# Designing an antibody against an archaeal SCP2 domain

The target was the SCP2 sterol-binding domain-containing protein from Candidatus Helarchaeota archaeon.

Target sequence: MDEIKGLVDRIYTDSNLKAEVASWIDKYDGKIIEFQIGESSISVILTKERWKLIEDSYPSPDVTFISSKEVFTDLIKGSLKISQGLKGEKLQVYGNFHDLKEFFEIIKKGR

Starting antibody Fv, numbered sequentially along each chain: VH: QVQLVQSGAEVKKPGSSVKVSCKASGGSFSSRFNVVSWVRQAPGQGLEWMGGIRPSDGSANYAQKFQGRVTITADESTSTAYMELSSLRSEDTAVYYCARQDLMIGADVWGQGTTVTVSS VL: DIQMTQSPSSVSTSVGDRVTITCRASQDIRIWVAWYQQKPGKAPKLLIYDAKTLQSGVPSRFSGSGSGTDFTLTISTLQPEDFATYYCQQDNKRVYTFGGGTKVDIK

Predicted complex (target, then binder):
């Protein structure tokens, strides 16, 4: 999904956001974010140096988002707030609190 | 650096099973970015991906052709992965490789290969 | 499973020649292709990943290109040690399928 690619590319182009991702990754090899779009999955792998997007699932992601393509597009463009998506049952999210908090802040800043 | 050392050659009869081991030396499979892939190559033929396992959590997946005949497992405590192929046929005669499939790079480390010969 | 189709299946060539090998994916795999070299009796060796990124220690005469479904491995000036079989592999899906291989032989 090109919107997800665009967001992650902006994050790694911005030295401050890239540094925030590196801090979030801390001592780990990276973070794995899954986007479930209908019956399809996209996995985004974030490392301190670079990112990769594959059009498949990967076991035990750190964060999982479940929604429609349209909702993800609106979230990434900023026309739909994450809180609005959750409240309206348009978006389901899974992950531990620290990973969710870190990634939500990065999304907000990368918009 | 990390080396993958495989178990020795095997001669098997049709209908039997074979289990090949792959041990990491000089490192481990602790990164969740690492999958141990099993790849075979019949005489004079190309490379064929069979399946793989992420040793950190035991998640395995298989190529459709091998689904139901191959079982891939791992033992984190010994840094060893295993591939078991059942109901062997003569066309299963091949060299079987393990490889470290890194999520961000590809298969960057390979075992030496294990020759399995299936004959009556 | 994604199919990877390599062409040609073999090529007869000489030291100093430019060699071009292609790989076509059955669906869009973006840039997620790797290239391997294999010599008889040896395990494959990773040459290129992410379509164009050279693995450490790989000579610069090897280059890769492409995106989407069509990918190319190029050897700009073939050396004697480059006679081998070359394979592409996709990693956009976790069933990491290989192409059928291209044998590069001495003419």

All structures and binding effects described here were computed predictions, not measurements.

## Heavy-chain CDR-H1 and CDR-H3

Trial 1, heavy-chain Arg32Gln + Leu103Met, was predicted to be severely damaging. In CDR-H1, Arg32 had formed a salt bridge with target Asp62, packed against Ile32 and hydrogen-bonded to Gly30, Tyr58 and Ser60. In CDR-H3, Leu103 had rested on target Ile45 and Tyr58. The variant could not be placed reliably, so its contacts and the share of each change remained unknown.

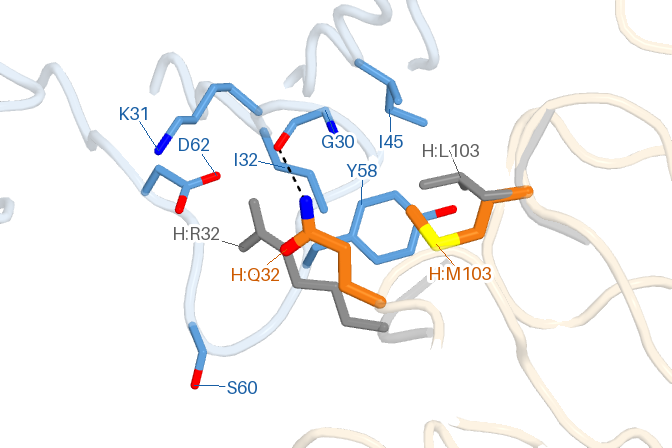
Heavy-chain Arg32Gln + Leu103Met near target Ile32, Ile45, Tyr58 and Asp62, with old side chains gray, new ones orange and target residues blue. These views use one predicted model apiece and draw its polar contacts as dashes; the text counts only contacts that most of the models share.

With heavy-chain Arg32Leu + Phe33Leu in trial 2, computed binding went down sharply. Leu32 only grazed the target and could not replace arginine's polar bonds. Phe33 had covered target Asp29, Gly30, Ile32 and Ile45, whereas Leu33 reached only Asp29. Either loss could have mattered, and the starting design remained the current lead.

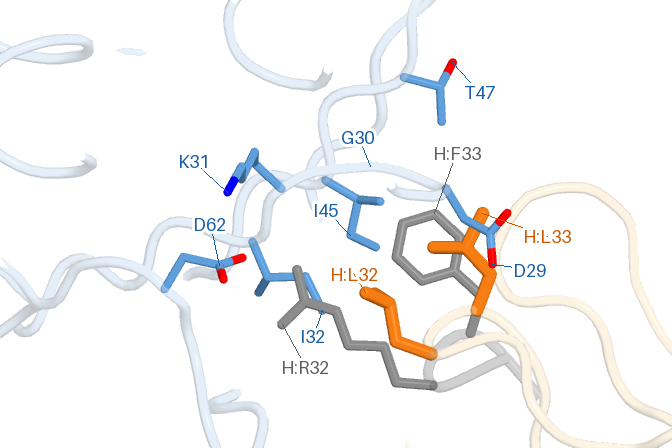
Heavy-chain Arg32Leu + Phe33Leu beside target Asp29, Gly30, Ile32, Ile45 and Asp62.

## The light chain near target Lys5 and Glu55

Trial 3, light-chain Arg30Tyr + Asn92Leu, was predicted to stabilize the complex. Position 30, in CDR-L1, exchanged salt bridges with target Asp2 and Glu55 for packing against Lys5 in a helix. In CDR-L3, Leu92 lost one hydrogen bond to target Glu55 but kept the packing and the backbone-to-backbone bond. Light-chain Gln27 also gained a hydrogen bond to that glutamate. Exposed salt bridges are often worth little, so nonpolar contact may have served better. Both changes entered the current lead.

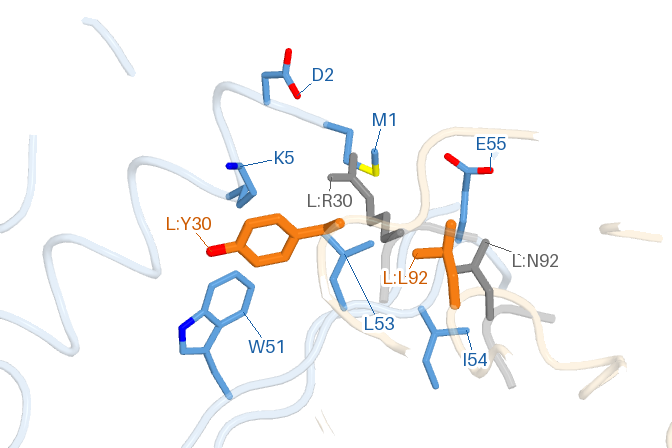
Light-chain Arg30Tyr + Asn92Leu with target Asp2, Lys5 and Glu55.

## The heavy chain and target loops around Asp29 and Pro59

Heavy-chain Asp57Gln, trial 4, was predicted to destabilize the complex. In the current lead, this CDR-H2 aspartate only skimmed target Pro59 and Ser60. Glutamine packed on Pro59, but heavy-chain Arg54 lost its hydrogen bond to that proline's backbone and Ser59 lost its packing there. The longer side chain may have disturbed its neighbors.

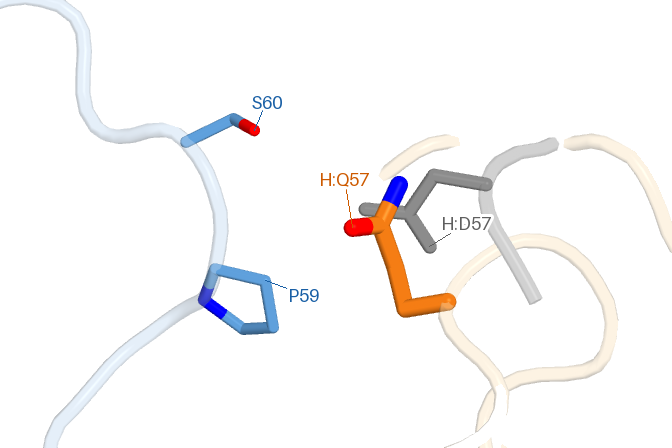
Heavy-chain Asp57Gln next to target Pro59 and Ser60.

In trial 5, heavy-chain Arg32Ser + Leu103Glu sent computed binding far down. Serine gave up arginine's contacts and merely brushed target Tyr58. Glu103 hydrogen-bonded to that tyrosine, but leucine's packing on target Ile45, Ile54 and Tyr58 disappeared. Placing a charge against this hydrophobic patch was probably costly, although its effect could not be separated from the loss of arginine.

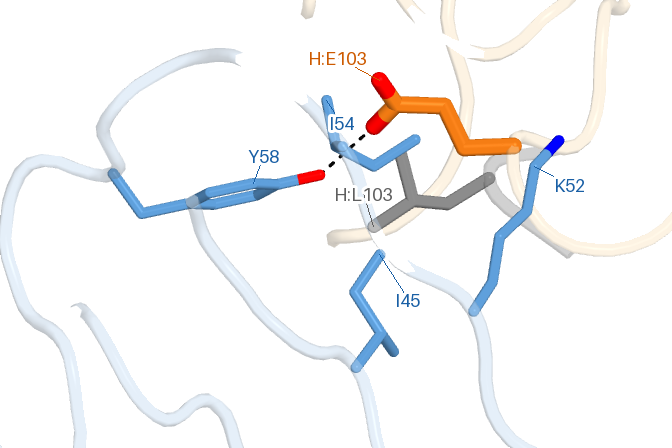
Heavy-chain Leu103Glu among target Ile45, Lys52, Ile54 and Tyr58.

Trial 6, heavy-chain Ser31Lys + Arg32Phe, was predicted to be damaging. Ser31 had hydrogen-bonded to target Asp29, while lysine found no stable partner. Phe32 packed on target Asp29, Gly30 and Ile32, the first two of which heavy-chain Phe33 no longer touched. A ring could apparently supply packing here, but no salt bridge to target Asp62.

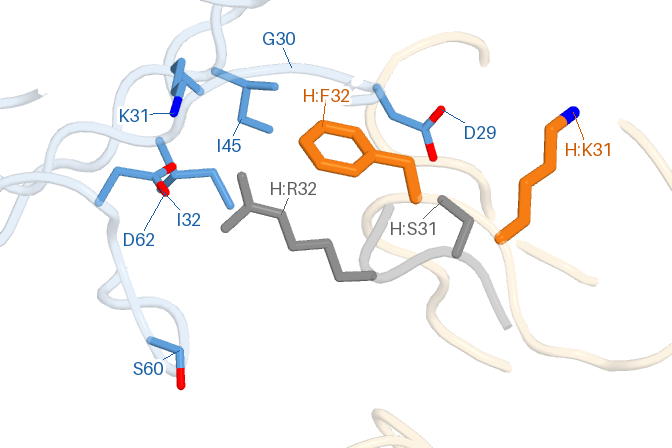
Heavy-chain Ser31Lys + Arg32Phe near target Asp29, Gly30, Ile32 and Asp62.

## Packing along the target's strands and helix

Computed binding went down with light-chain Tyr30Met in trial 7. Methionine still touched target Lys5, but light-chain Trp32 lost its packing on target Leu53. The rigid tyrosine ring may have supported the neighboring tryptophan better than a flexible chain could.

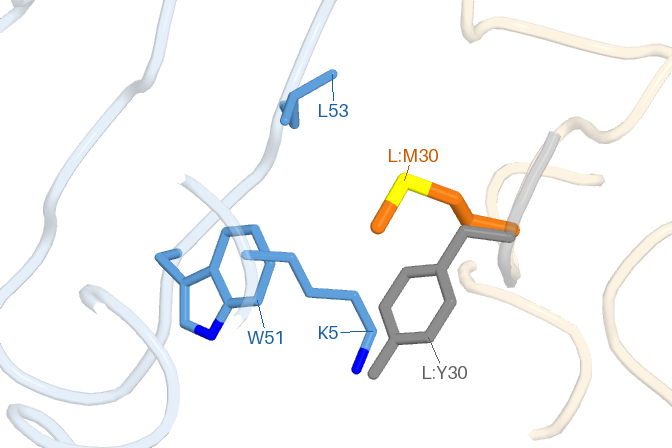
Light-chain Tyr30Met with target Lys5, Trp51 and Leu53.

Trial 8, heavy-chain Leu103Phe + light-chain Leu92Phe, was predicted to destabilize the complex greatly. Phe103 retained leucine's partners, and Phe92 added target Met1, Leu53 and Ile54 to its Glu55 contact. These contacts did not explain the result, though one or both rings may have been too bulky.

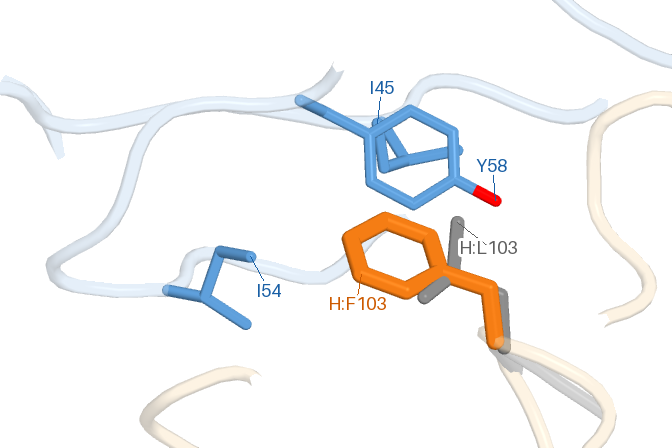
Heavy-chain Leu103Phe against target Ile45, Ile54 and Tyr58.

## Contacts with target residues Lys52 to Pro59

Heavy-chain Ser59Phe, trial 9, was predicted to be tolerated. Both side chains at this CDR-H2 position packed on target Pro59, and the ring found no further partner. The current lead kept serine.

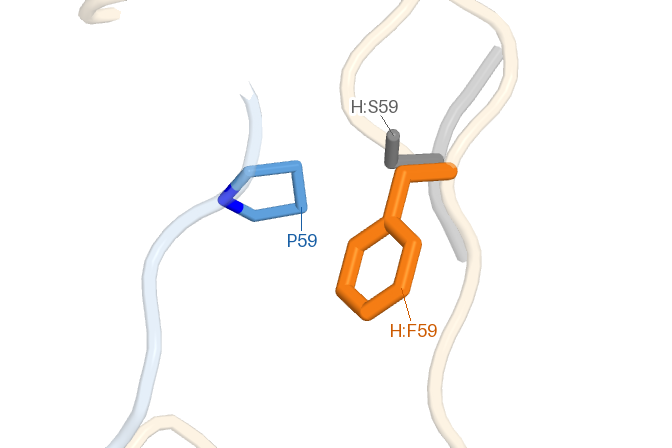
Heavy-chain Ser59Phe beside target Pro59.

In trial 10, light-chain Lys93Asn lowered computed binding. The CDR-L3 lysine had packed on target Glu55 and formed a salt bridge with it, whereas asparagine made only glancing contact with Ile54 and Glu55. The shorter, neutral side chain probably lacked the reach to engage this loop.

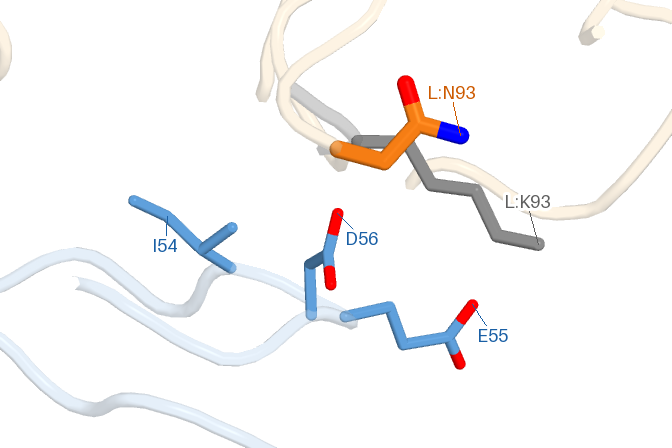
Light-chain Lys93Asn near target Ile54, Glu55 and Asp56.

Trial 11, light-chain Asp91Ser, left computed binding about level and was not carried forward. A hydrogen bond replaced this CDR-L3 residue's salt bridge with target Lys52, suggesting that a neutral polar partner sufficed. Light-chain Lys93 also lost its salt bridge, so its packing may have mattered more than its charge.

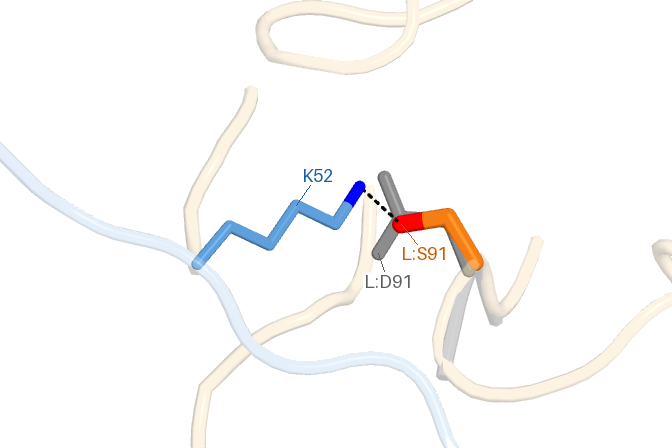
Light-chain Asp91Ser facing target Lys52.

Heavy-chain Leu103Tyr, trial 12, was predicted to be highly damaging. Tyrosine kept the packing on target Ile45, Ile54 and Tyr58 and the backbone bond to Lys52. Elsewhere, heavy-chain Ser31 and Arg54 lost hydrogen bonds to target Asp29 and Pro59. This single change suggested that a ring was too large here and shifted the interface, which would also fit trial 8.

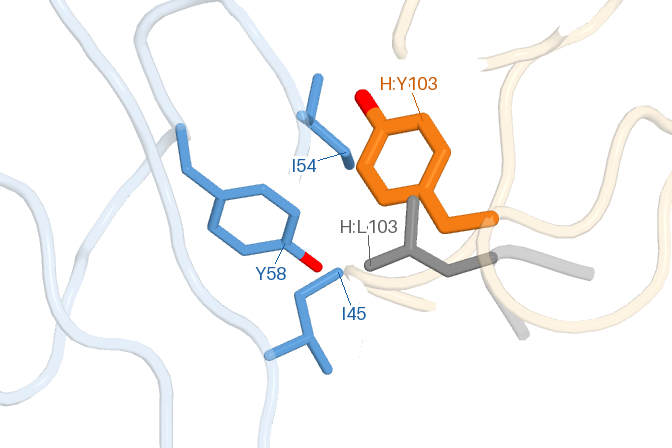
Heavy-chain Leu103Tyr with target Ile45, Ile54 and Tyr58.

## The heavy-chain loops around target Asp29 and Tyr58

Trial 13, heavy-chain Ser31His + Ser59Gly, was predicted to be tolerated. Histidine preserved the hydrogen bond to target Asp29 and added packing, while glycine gave up the contact with target Pro59. Both changes may have been minor, or they may have cancelled out. Neither was kept.

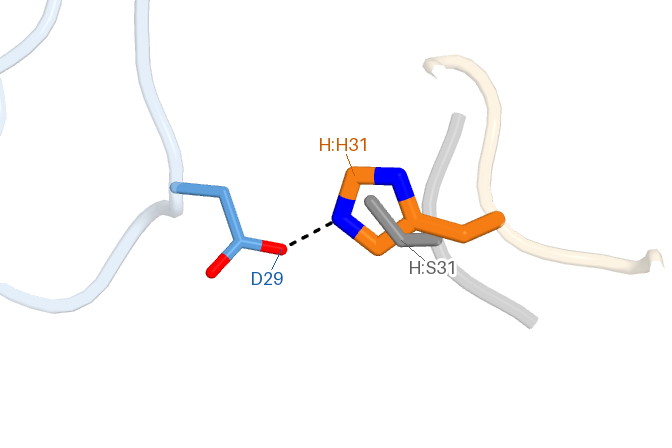
Heavy-chain Ser31His next to target Asp29.

Heavy-chain Val35Asn, trial 14, was predicted to be advantageous. This CDR-H1 valine had scarcely reached target Tyr58, whereas asparagine hydrogen-bonded to it. An amide of similar size probably gave the tyrosine a polar partner without crowding it. Packing on target Ile54 also passed from heavy-chain Leu103 to light-chain Leu92. The change joined the current lead.

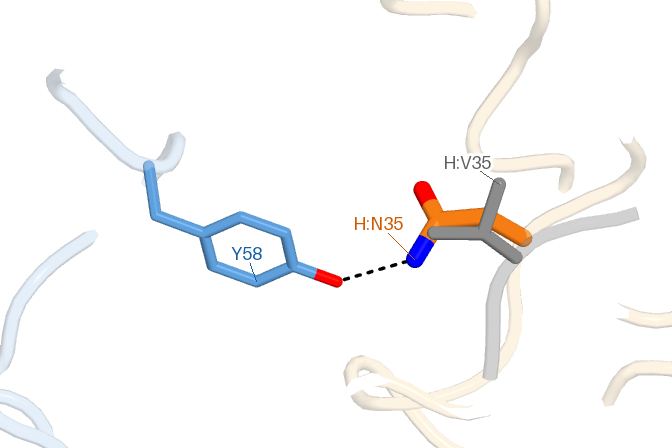
Heavy-chain Val35Asn beside target Tyr58.

With heavy-chain Gln101Glu + Met104Phe in trial 15, computed binding went down steeply. Position 101 in CDR-H3 had no lasting target contact before or after. Phe104 touched the same target residues as methionine (Ile45, Thr47, Arg50, Trp51 and Lys52) but lost the backbone hydrogen bond to Arg50. A stiff ring may have fitted this surface poorly, although the added charge could also have been responsible.

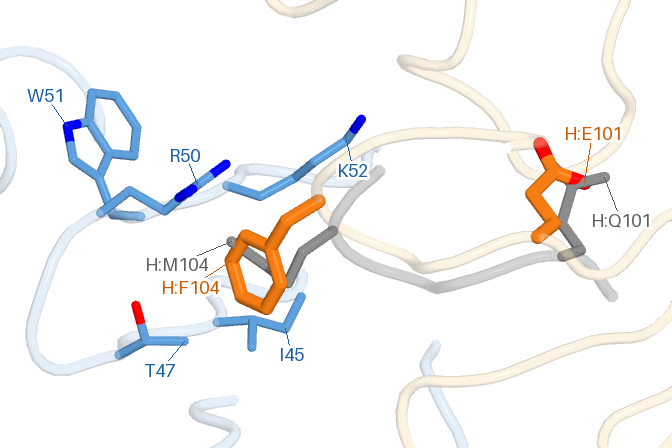
Heavy-chain Gln101Glu + Met104Phe near target Ile45, Thr47, Arg50, Trp51 and Lys52.

Trial 16, heavy-chain Ser31Arg + Arg54His, was predicted to stabilize the complex. Arg31 replaced serine's hydrogen bond to target Asp29 with a salt bridge. In CDR-H2, His54 kept the packing on target Tyr58 and Pro59 but lost arginine's hydrogen bonds to Pro59 and Ser60. The new ion pair may have helped, though neither change was tested alone, and lysine at position 31 had formed no such pair in trial 6. Both changes were kept.

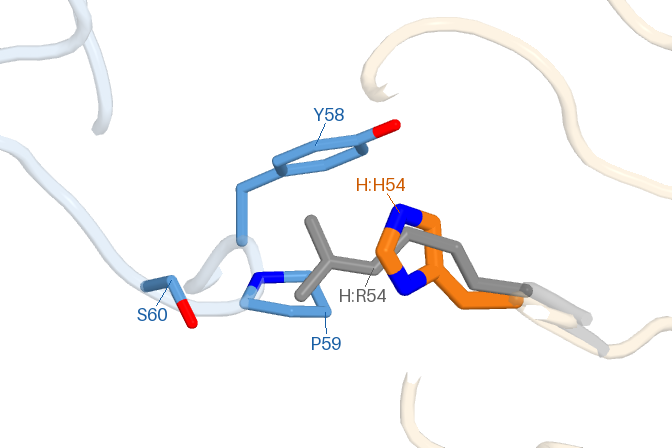
Heavy-chain Arg54His with target Tyr58, Pro59 and Ser60.

## The complete interface

The best design combined heavy-chain Ser31Arg + Val35Asn + Arg54His with light-chain Arg30Tyr + Asn92Leu. Its predicted binding was far better than that of the starting antibody, and its interface was modelled with confidence.

Final sequence: VH: QVQLVQSGAEVKKPGSSVKVSCKASGGSFSRRFNNVSWVRQAPGQGLEWMGGIHPSDGSANYAQKFQGRVTITADESTSTAYMELSSLRSEDTAVYYCARQDLMIGADVWGQGTTVTVSS VL: DIQMTQSPSSVSTSVGDRVTITCRASQDIYIWVAWYQQKPGKAPKLLIYDAKTLQSGVPSRFSGSGSGTDFTLTISTLQPEDFATYYCQQDLKRVYTFGGGTKVDIK

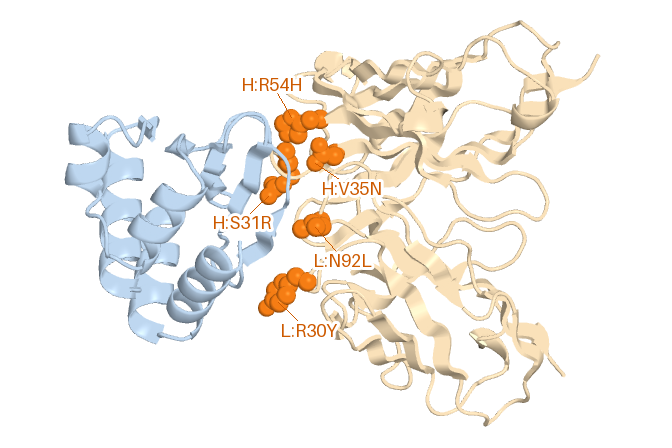
The whole final complex, with the target pale blue, the antibody pale orange and side chains that differ from the start as orange spheres.

The predictions favored nonpolar side chains of moderate size on the target's strands: heavy-chain Leu103 against Ile45, Ile54 and Tyr58, and Met104 across Ile45, Thr47 and Arg50 to Lys52. Every variant with an aromatic ring at either position fared much worse. Around this core, the preferred designs kept heavy-chain Arg32 paired with target Asp62 and Phe33 over target Ile32 and Ile45. Every replacement of Arg32 lowered computed binding, though always alongside a second change.

The predictions also favored heavy-chain Asn35 as a hydrogen-bond partner for target Tyr58, and Arg31 at target Asp29 together with His54 on Pro59. On the light chain, they preferred a tyrosine ring at position 30 against target Lys5, with Leu92 and the long Lys93 against Glu55. Heavy-chain 59 and light-chain 91 were more permissive.

The changes to avoid, by these predictions, were enlarging heavy-chain 103, lengthening heavy-chain Asp57 to glutamine, shortening light-chain Lys93 and replacing the ring of light-chain Tyr30 with methionine. Touching more of the target was not enough to raise computed binding, and the fit of each side chain among its neighbors seemed to matter more.